Antibody Fv variants against a Death-on-curing family protein

The starting design is an antibody Fv that sits mainly on the C-terminal helices and strand of its target, a Death-on-curing family protein. All structures and binding effects described here are computed predictions, not experimental measurements.

Target sequence: MSIHWLSMRLVIAIHQEQISEHGGADGLRDKGLLESALIRPQNQYYYHKITNISSLASTYTFSIVKNHPFIDGNKRTGFISGVTFLMLNGSHFTASEVEVVHIIQTLASGRITEEELQQWFVKKSKQMNN

Starting design: VH: QVQLVQSGAEVKKPGSSVKVSCKASGYTFSGSTIHWVRQAPGQGLEWMGEIWIRLGLKDYNQRFKGRVTITADESTSTAYMELSSLRSEDTAVYYCARVRYVGDWTTAIWGQGTLVTVSS VL: DIVMTQTPLSLSVTPGQPASISCRSSQSLLRNLEKDSLHWYLQKPGQSPQLLIYEASNRASGVPDRFSGSGSGTDFTLKISRVEAEDVGVYYCMQDYDDTYTFGQGTKLEIK

Modelled complex:
């Protein structure tokens, strides 16, 4: 089975769309921090044998929010990147918008661990119908 | 090394409430959900609800919604389940279980169970 | 609610012989690629339940390799290749696919 990883180009496009829809300063604050965030799910897969697609999706969200590579929109970009990874790999996210806002705000405040975010992604994702 | 220790057996009258505690010893609640499961004498397992302690999320079995309240105290590493308006069919052993999901690894640790007897 | 149906509800096995327990769900439990939200528990006499198999086919830590799980979607099987005296108890399948979790009725395993 082949995993469809997010490219830097795709994540930058996601960010541009979030800024267009919700406002905020456009721009990449630190390209190296973005590169670091985007390679981390692949490192989890290849070196730590984490094969669960929902777990890998959570790593995208966590790493983008934590690394803060954009000037604005890191929370929304991080979340949408994780969900986009799920969708590219045959799953969809089922949590309500209210729940999403709550969890992402809690993540941004530093009160949520990576393991907790991972468990939430696992619980709130389901395989798409064929 | 992690254990879940539950409060002791209780005898209750119909119409009253019971609150069962579940304390994690030797480690923290971090990264886990606490589930409550009951088992009536000679019967199977019935899931009652769960709490995601640090995330503040709760889910209840609809059959218990309105009678069950699940809470937790992070500072004491203790979860609670309160069942109100008790009836004789609520006589059961009540279990808590700590479940963690980390990548492709899953673990579950169960408390010893708490017998609640509801008799007139 | 997702209904979980186990068969048989009881079986008696001569030590050293294989055993097989079936679990069927009223809908697919396949949550994401290759991960079914189906788990197997054993409750030995007088004990709390213990996890045997998670996500249909993964053995929990400390579970002997004579236990194996298989199946996907709606049909799942727990197999014991050689039953031992310590395997007596009630086996439950459980789904955590939806927000309300459900167990099968249980399968009582006895030594003949």
């Amino acid at each position: 089975m082949s995993i469809h990883w997010l490219s830097m180009r795709l994540v930058i496009a996601i960010h541009q769309e979030q800024i267009s829809e919700h406002g905020g300063a456009d721009g990449l604050r630190d390209k190296g921090l973005l590169e670091s965030a985007l390679i981390r799910p692949q490192n989890q897969y290849y070196y730590h044998k984490i094969t669960n697609i929902s777990s890998l999706a959570s790593t995208y969200t966590f790493s983008i929010v934590k690394n803060h590579p954009f000037i604005d929109g890191n929370k929304r970009t991080g979340f949408i990147s994780g969900v986009t990874f799920l969708m590219l790999n045959g799953s969809h996210f089922t949590a309500s918008e209210v729940e999403v806002v709550h969890i992402i705000q809690t993540l941004a405040s530093g009160r949520i661990t990576e393991e907790e975010l991972q468990q939430w992604f696992v619980k709130k994702s389901k395989q798409m119908n064929n | 090394q992690v254990q879940l220790v539950q409060s002791g057996a209780e005898v209750k009258k119909p119409g009253s409430s019971v609150k069962v505690s579940c304390k994690a010893s030797g480690y923290t609640f971090s990264g886990s959900t606490i589930h409550w499961v009951r088992q009536a004498p000679g019967q199977g397992l019935e899931w009652m609800g769960e709490i995601w302690i640090r995330l503040g999320l709760k889910d209840y079995n609809q059959r218990f919604k309105g009678r069950v309240t699940i809470t937790a105290d992070e500072s004491t590493s203790t979860a609670y389940m309160e069942l109100s308006s008790l009836r004789s069919e609520d006589t059961a052993v009540y279990y808590c279980a700590r479940v963690r999901y980390v990548g492709d690894w899953t673990t579950a640790i169960w408390g010893q169970g708490t017998l609640v007897t509801v008799s007139s | 609610d997702i209904v979980m149906t186990q068969t048989p509800l009881s079986l008696s096995v001569t030590p050293g012989q294989p055993a097989s327990i079936s679990c069927r769900s009223s809908q697919s439990l396949l949550r994401n690629l290759e991960k079914d939200s189906l788990h197997w528990y054993l409750q030995k006499p007088g004990q709390s339940p213990q996890l045997l198999i998670y996500e249909a086919s993964n053995r929990a830590s400390g579970v002997p390799d004579r236990f194996s799980g298989s199946g996907s979607g709606t049909d799942f099987t727990l197999k014991i290749s050689r039953v031992e005296a310590e395997d007596v108890g009630v086996y439950y399948c459980m789904q955590d696919y939806d927000d309300t979790y459900t167990f099968g009725q249980g399968t009582k395993l006895e030594i003949k």

Numbering is sequential along each chain, and antibody residues are marked VH or VL. In CDR-H2, VH Trp52 lies against target Gln119, Trp120 and Lys123, while VH Leu55 covers target Ile103 and Ile112. Salt bridges join VH Arg54 to target Glu116, VH Arg100 to target Glu115, VH Glu50 to target Lys123 and VL Asp98 to target Lys126. CDR-L1 reaches the target's N-terminus and its strand around Gln127. Each design is built on the parent sequence, meaning the best one so far, and compared with it.

Design 1. The change is VL Leu33Arg in CDR-L1, where leucine rests against target Met1 and Ile53. For this change, predicted binding to the target is higher, and the design becomes the parent sequence. Arginine keeps the Met1 contact, lies against target Gln127 and hydrogen-bonds to the backbone of target Asn89. Its own backbone now bonds to Gln127, while VL Arg31 loses its backbone bond there. Arginine probably suits this partly polar site because its long stem can pack while its tip donates hydrogen bonds.

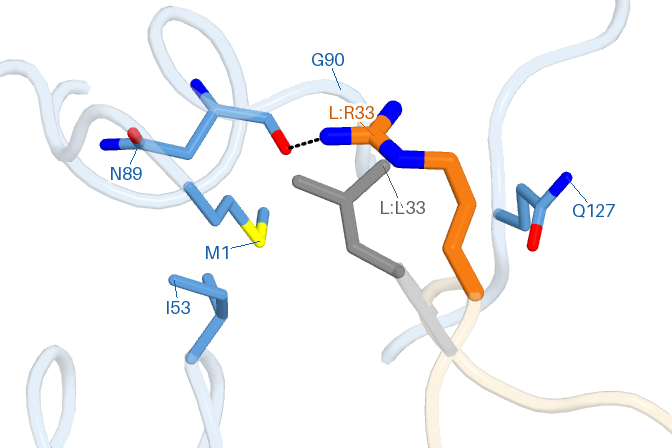
VL Leu33Arg with target Met1, Ile53, Asn89 and Gln127, showing the old side chain in gray, the new one in orange and target residues in blue. Throughout, dashed lines are the polar contacts of just the one model drawn; the description keeps to bonds found in a majority of the models.

Design 2. VL Arg31Leu is paired with VL Asp98Asn. The arginine hydrogen-bonds to the backbone of target Val122 and Ser125, and the aspartate forms a salt bridge with target Lys126. Incorporating both changes is expected to reduce affinity sharply, so the parent sequence stays. The variant has no reliably modelled position on the target. Leucine cannot make the side-chain hydrogen bonds and asparagine has no charge, so either loss could be responsible.

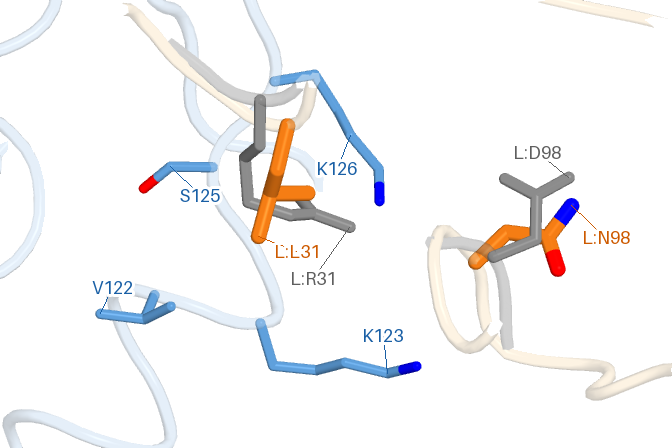
VL Arg31Leu and VL Asp98Asn with target Val122, Lys123, Ser125 and Lys126.

Design 3. VH Tyr101Pro and VH Val102Gln alter adjacent CDR-H3 residues. The tyrosine meets target Gln119 through packing and a backbone hydrogen bond, while the valine grazes target Glu115. According to the prediction, the pair makes the Fv worse at holding the target, and it is dropped. The binding geometry is uncertain. Proline removes the aromatic ring and restricts the backbone, which may distort the loop, but its effect cannot be separated from the glutamine's.

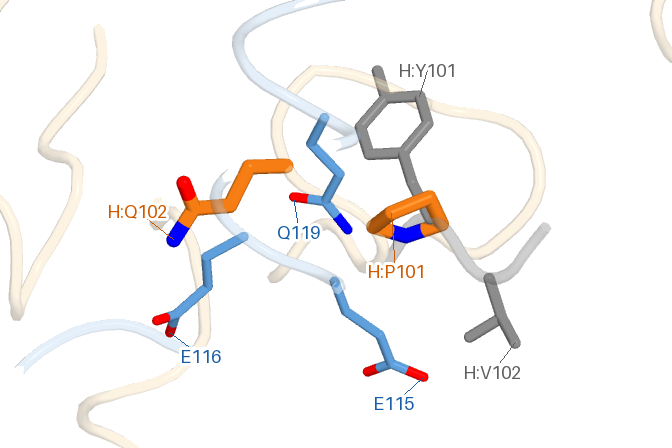
VH Tyr101Pro and VH Val102Gln, overlaid on the parent's pose, with target Glu115, Glu116 and Gln119.

Design 4. The changes are VH Thr107Ser and VL Glu34Asp. The threonine has no consistent target contact, and the glutamate only brushes target Thr51, Asn52 and Ile53. From what the model says, the pair likely diminishes binding greatly, and the parent sequence stands. No dependable complex emerges, and the parent's sparse contacts here do not explain so large an effect from two conservative changes.

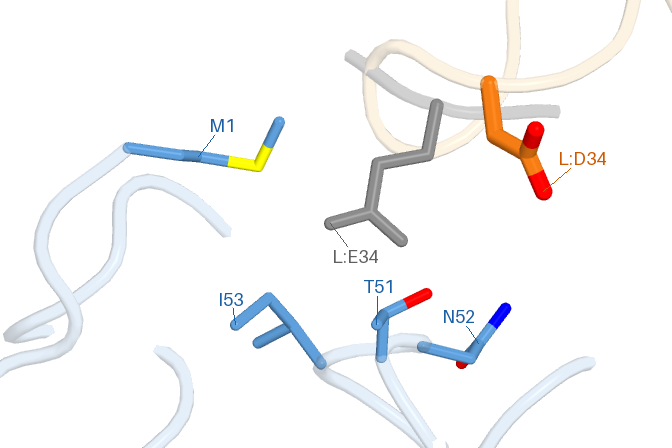
VL Glu34Asp with target Met1, Thr51, Asn52 and Ile53.

Design 5. VH Val102Lys replaces the valine at the edge of target Glu115, and VL Arg31Tyr replaces the arginine bonded to the backbone of target Val122 and Ser125. For this pair, predicted binding is much lower, and neither change is kept. The model cannot place the Fv with confidence. Lysine could in principle pair with Glu115, but tyrosine is unlikely to reproduce arginine's hydrogen bonding. Neither change is tested alone.

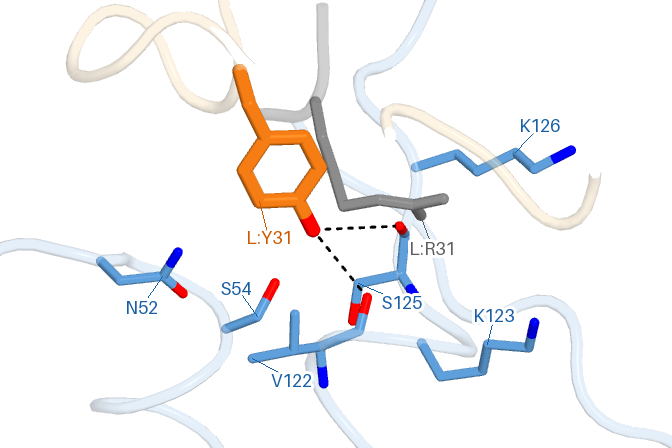
VL Arg31Tyr with target Asn52, Ser54, Val122, Lys123, Ser125 and Lys126.

Design 6. The change is VH Arg100Val in CDR-H3. This arginine pairs with target Glu115 in the starting design, though in the parent sequence it only skims target Gln119. Incorporating valine is predicted to cut affinity severely, so arginine stays. The variant's placement is unresolved. A short, neutral side chain may lose attraction to the acidic patch around Glu115, or its branching may reshape the loop.

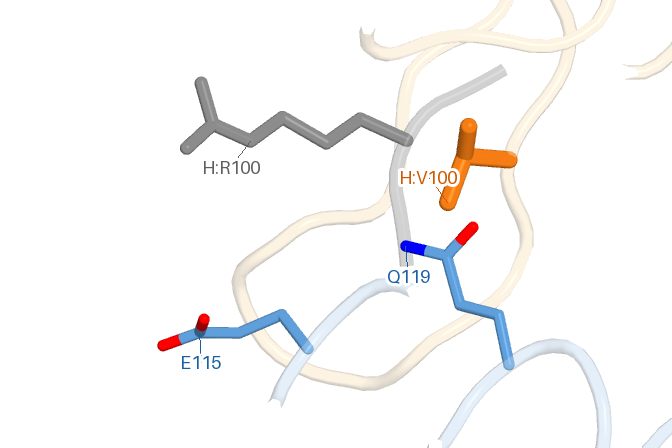
VH Arg100Val with target Glu115 and Gln119.

Design 7. VH Asp104Tyr comes with VL Tyr97Pro. The aspartate lightly contacts target Lys49, Thr51, Asn52 and Ser55, and the VL tyrosine lies along target Lys126. According to the prediction, these changes leave the Fv far worse at holding the target, and both are set aside. No trustworthy pose is available. Proline may bend CDR-L3, or a bulky neutral ring may fit the polar target loop less well than aspartate does.

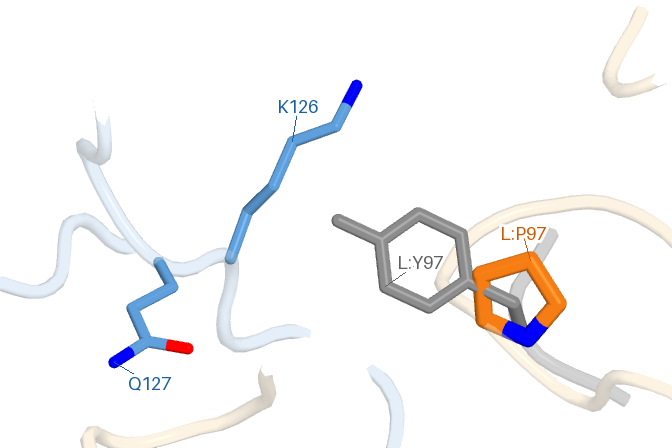
VL Tyr97Pro with target Lys126 and Gln127.

Design 8. The change is VH Leu55Trp in CDR-H2. Leucine nestles against target Ile103, Ile112 and Glu116, and its backbone hydrogen-bonds to target His102. From what the model says, tryptophan likely weakens binding a great deal, so leucine is retained. Its new contacts cannot be assigned reliably. A plausible reading is that this largely hydrophobic patch has room for leucine but not for a rigid double ring.

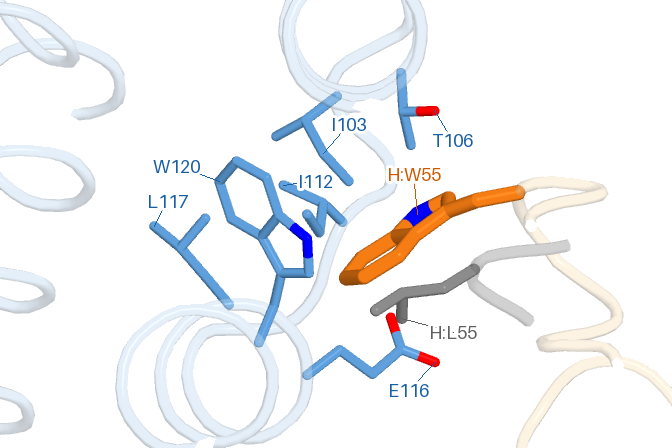
VH Leu55Trp with target Ile103, Ile112, Glu116 and Trp120.

Design 9. VH Thr106Tyr is combined with VL Glu34Asp. The threonine makes no lasting target contact, and the glutamate sits at the fringe of target Thr51, Asn52 and Ile53. For this combination, computed binding is higher, and both changes enter the parent sequence. Neither new residue steadily touches the target, but nearby VH Asp104 now packs against target Ile50 and hydrogen-bonds to the backbone of target Thr51. The benefit may therefore come through the shape of CDR-H3. VL Glu34Asp also appears in design 4, with the opposite outcome, which suggests that its partner matters without isolating either change.

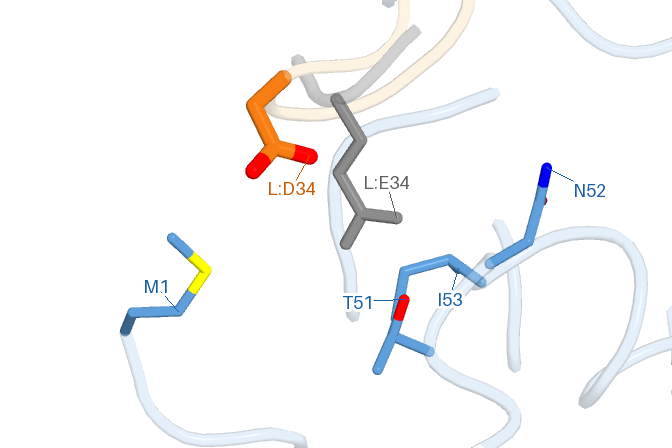
VL Glu34Asp beside target Met1, Thr51, Asn52 and Ile53.

Design 10. VH Gly103Tyr adds a side chain to a CDR-H3 residue whose backbone hydrogen-bonds to target Gln118. Incorporating it is expected to reduce affinity substantially, and the parent sequence keeps glycine. The tyrosine preserves the backbone bond and leans on target Ile50, while VH Asp104 loses its own contact with Ile50. The ring may be hard to accommodate among its present loop neighbors, although this exchange of contacts hardly explains the size of the drop.

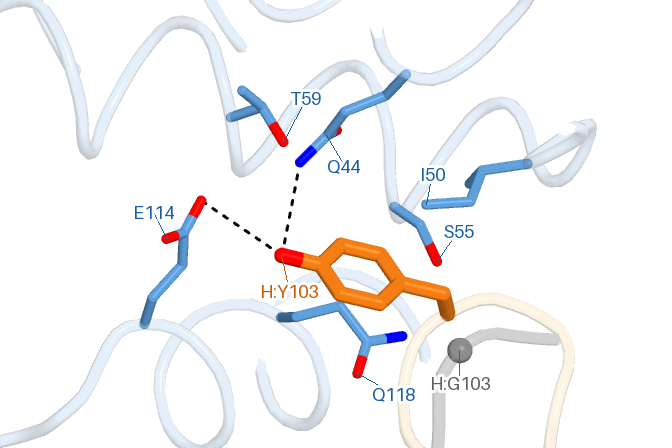
VH Gly103Tyr with target Gln44, Ile50, Glu114 and Gln118.

Design 11. The changes are VH Leu55Glu and VL Tyr97Thr. The leucine covers target Ile103 and Ile112, and the tyrosine rests on target Lys126. According to the prediction, the pair makes the Fv much worse at holding the target, and it is not carried forward. The model settles on no clear binding arrangement. Placing a carboxylate against two isoleucines and near target Glu116 is probably costly, though the threonine may contribute too.

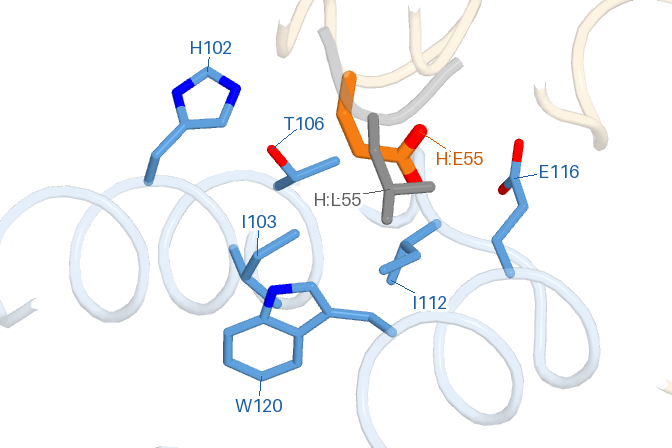
VH Leu55Glu with target His102, Ile103, Ile112 and Glu116.

Design 12. VL Arg33Tyr is paired with VL Tyr101Trp. In the parent sequence, the arginine touches target Met1 and Ile53 and hydrogen-bonds with target Ser2, Asn89 and Gln127. VL Tyr101 both packs against and hydrogen-bonds to target Lys123. From what the model says, the pair likely diminishes binding, so the parent sequence is unchanged. VL Tyr33 retains only the Met1 contact, and VL Trp101 has no stable target partner. Lost hydrogen bonds at either site could account for the decline.

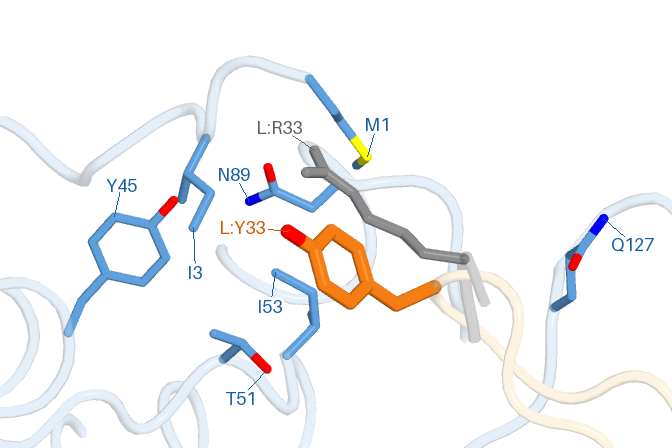
VL Arg33Tyr with target Met1, Ile53, Asn89 and Gln127.

Design 13. The change is VL Tyr97Ile in CDR-L3, where the ring lies against target Lys126. For this change, predicted binding is about steady, and the parent sequence keeps tyrosine. Isoleucine packs against the same lysine, suggesting that nonpolar contact with its stem is enough. The proline and threonine in designs 7 and 11 may supply this less well, but each comes with a second change.

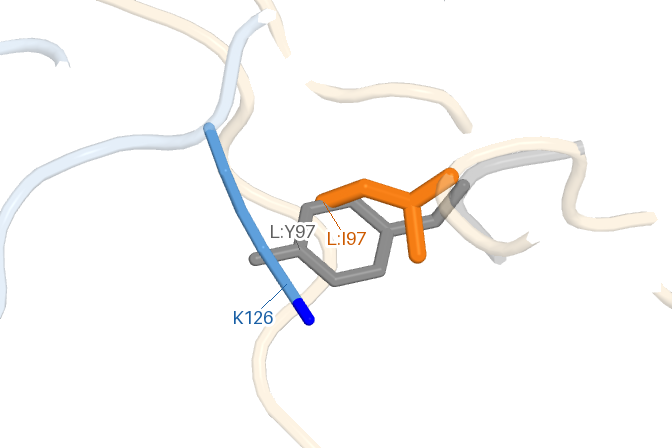
VL Tyr97Ile with target Lys126.

Design 14. VL Asp36Tyr replaces a CDR-L1 aspartate that has no persistent target contact. Incorporating it is predicted to boost affinity, and it joins the parent sequence. The tyrosine also stays clear of the target. Elsewhere, VH Val102 gains packing against target Glu115, while VL Arg31 loses contacts with target Val122 and Lys123. These shifts do not clearly explain the gain, which may reflect an indirect effect on loop arrangement.

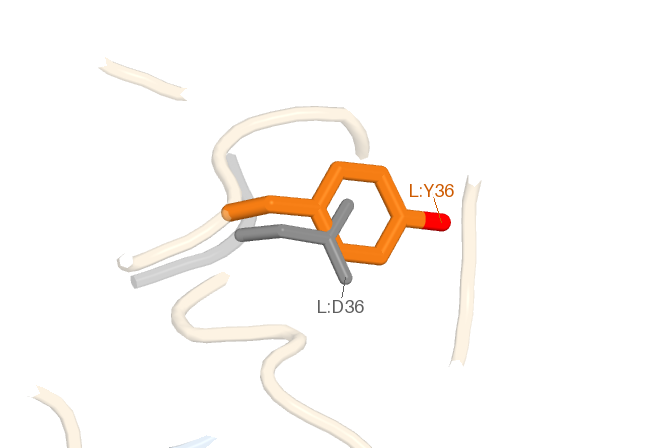
VL Asp36Tyr, with no target residue near enough to be drawn.

Design 15. VH Gly103Tyr is combined with VH Trp105Lys. The glycine backbone bonds to target Gln118, and the tryptophan has no regular target contact. According to the prediction, the pair makes the Fv better at holding the target, and both changes are carried forward. VH Tyr103 rests on target Ile50 without the Gln118 bond, and VH Lys105 makes no steady contact. Given design 10, removing the bulky tryptophan may let the loop accommodate tyrosine. However, the parent now also carries VL Tyr36, and the lysine may help in its own right.

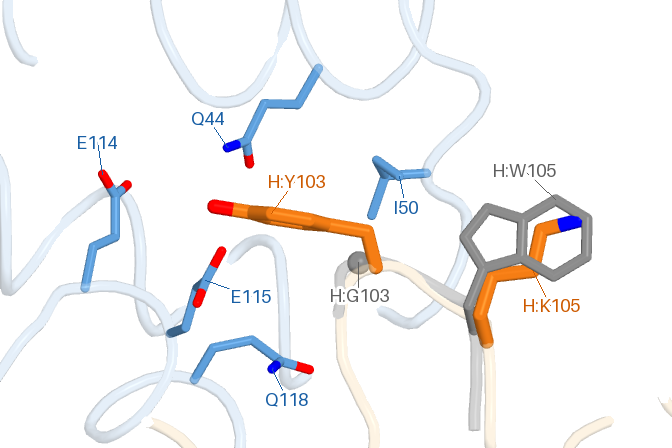
VH Gly103Tyr and VH Trp105Lys with target Gln44, Ile50, Glu114, Glu115 and Gln118.

Design 16. The change is VH Tyr101Trp. The tyrosine hydrogen-bonds to target Asn52, lies against target Val122 and bonds through its backbone to target Gln118 and Gln119. From what the model says, tryptophan likely diminishes binding, so tyrosine stays. Of those partners, tryptophan engages only Gln119, and VH Asp104 also loses a hydrogen bond to target Thr51. The larger ring, lacking the hydroxyl, seems unable to bridge the target's helix and neighboring loop.

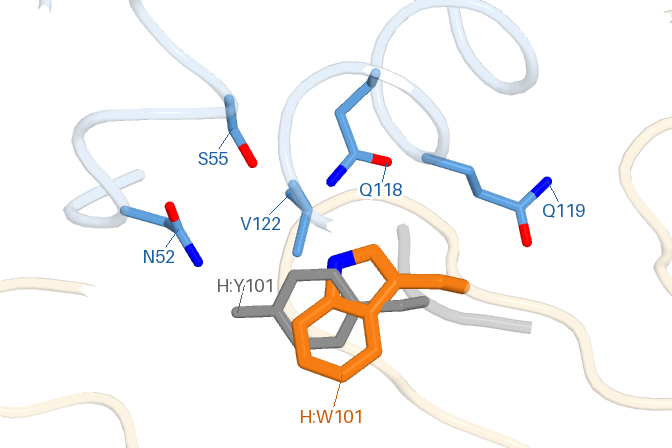
VH Tyr101Trp with target Asn52, Ser55, Gln118, Gln119 and Val122.

Design 15 ranks best in the series, with far better predicted binding than the starting design and a confidently modelled interface. It carries VH Gly103Tyr, Trp105Lys and Thr106Tyr, together with VL Leu33Arg, Glu34Asp and Asp36Tyr.

Final sequence: VH: QVQLVQSGAEVKKPGSSVKVSCKASGYTFSGSTIHWVRQAPGQGLEWMGEIWIRLGLKDYNQRFKGRVTITADESTSTAYMELSSLRSEDTAVYYCARVRYVYDKYTAIWGQGTLVTVSS VL: DIVMTQTPLSLSVTPGQPASISCRSSQSLLRNRDKYSLHWYLQKPGQSPQLLIYEASNRASGVPDRFSGSGSGTDFTLKISRVEAEDVGVYYCMQDYDDTYTFGQGTKLEIK

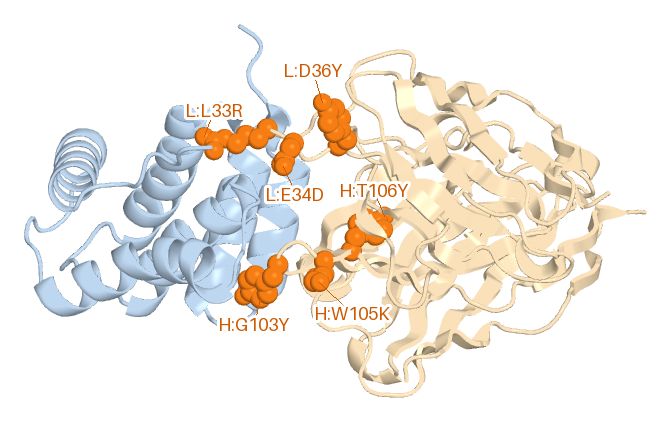
The whole final complex, with the target in pale blue, the Fv in pale orange and side chains that differ from the start as orange spheres.

Against this target, the predictions favor hydrophobic packing on the helices, bordered by complementary charge. VH Trp52 supplies an aromatic face near target Trp120, and VH Leu55 a medium-sized nonpolar side chain for target Ile103 and Ile112. VH Arg54 and VH Arg100 meet target Glu116 and Glu115, respectively. Tyrosine at VH 101 links target Asn52 and Val122, while VH Asp104 hydrogen-bonds to the target loop around Thr51.

On the VL side, the predictions favor long hydrogen-bond donors, with arginines at VL 31 and 33 reaching the target backbone. VL Tyr101 engages target Lys123, and either tyrosine or isoleucine serves at VL 97. They disfavor tryptophan at VH 55 or VH 101 and valine at VH 100. Paired changes also argue, less directly, against an acid at VH 55, proline at VH 101 or VL 97, and replacing either VL arginine. Loop residues that do not touch the target still appear to matter, and tyrosine at VH 103 is favored only in the design that also has VH Lys105 and VL Tyr36, so added bulk is best judged together with its surroundings.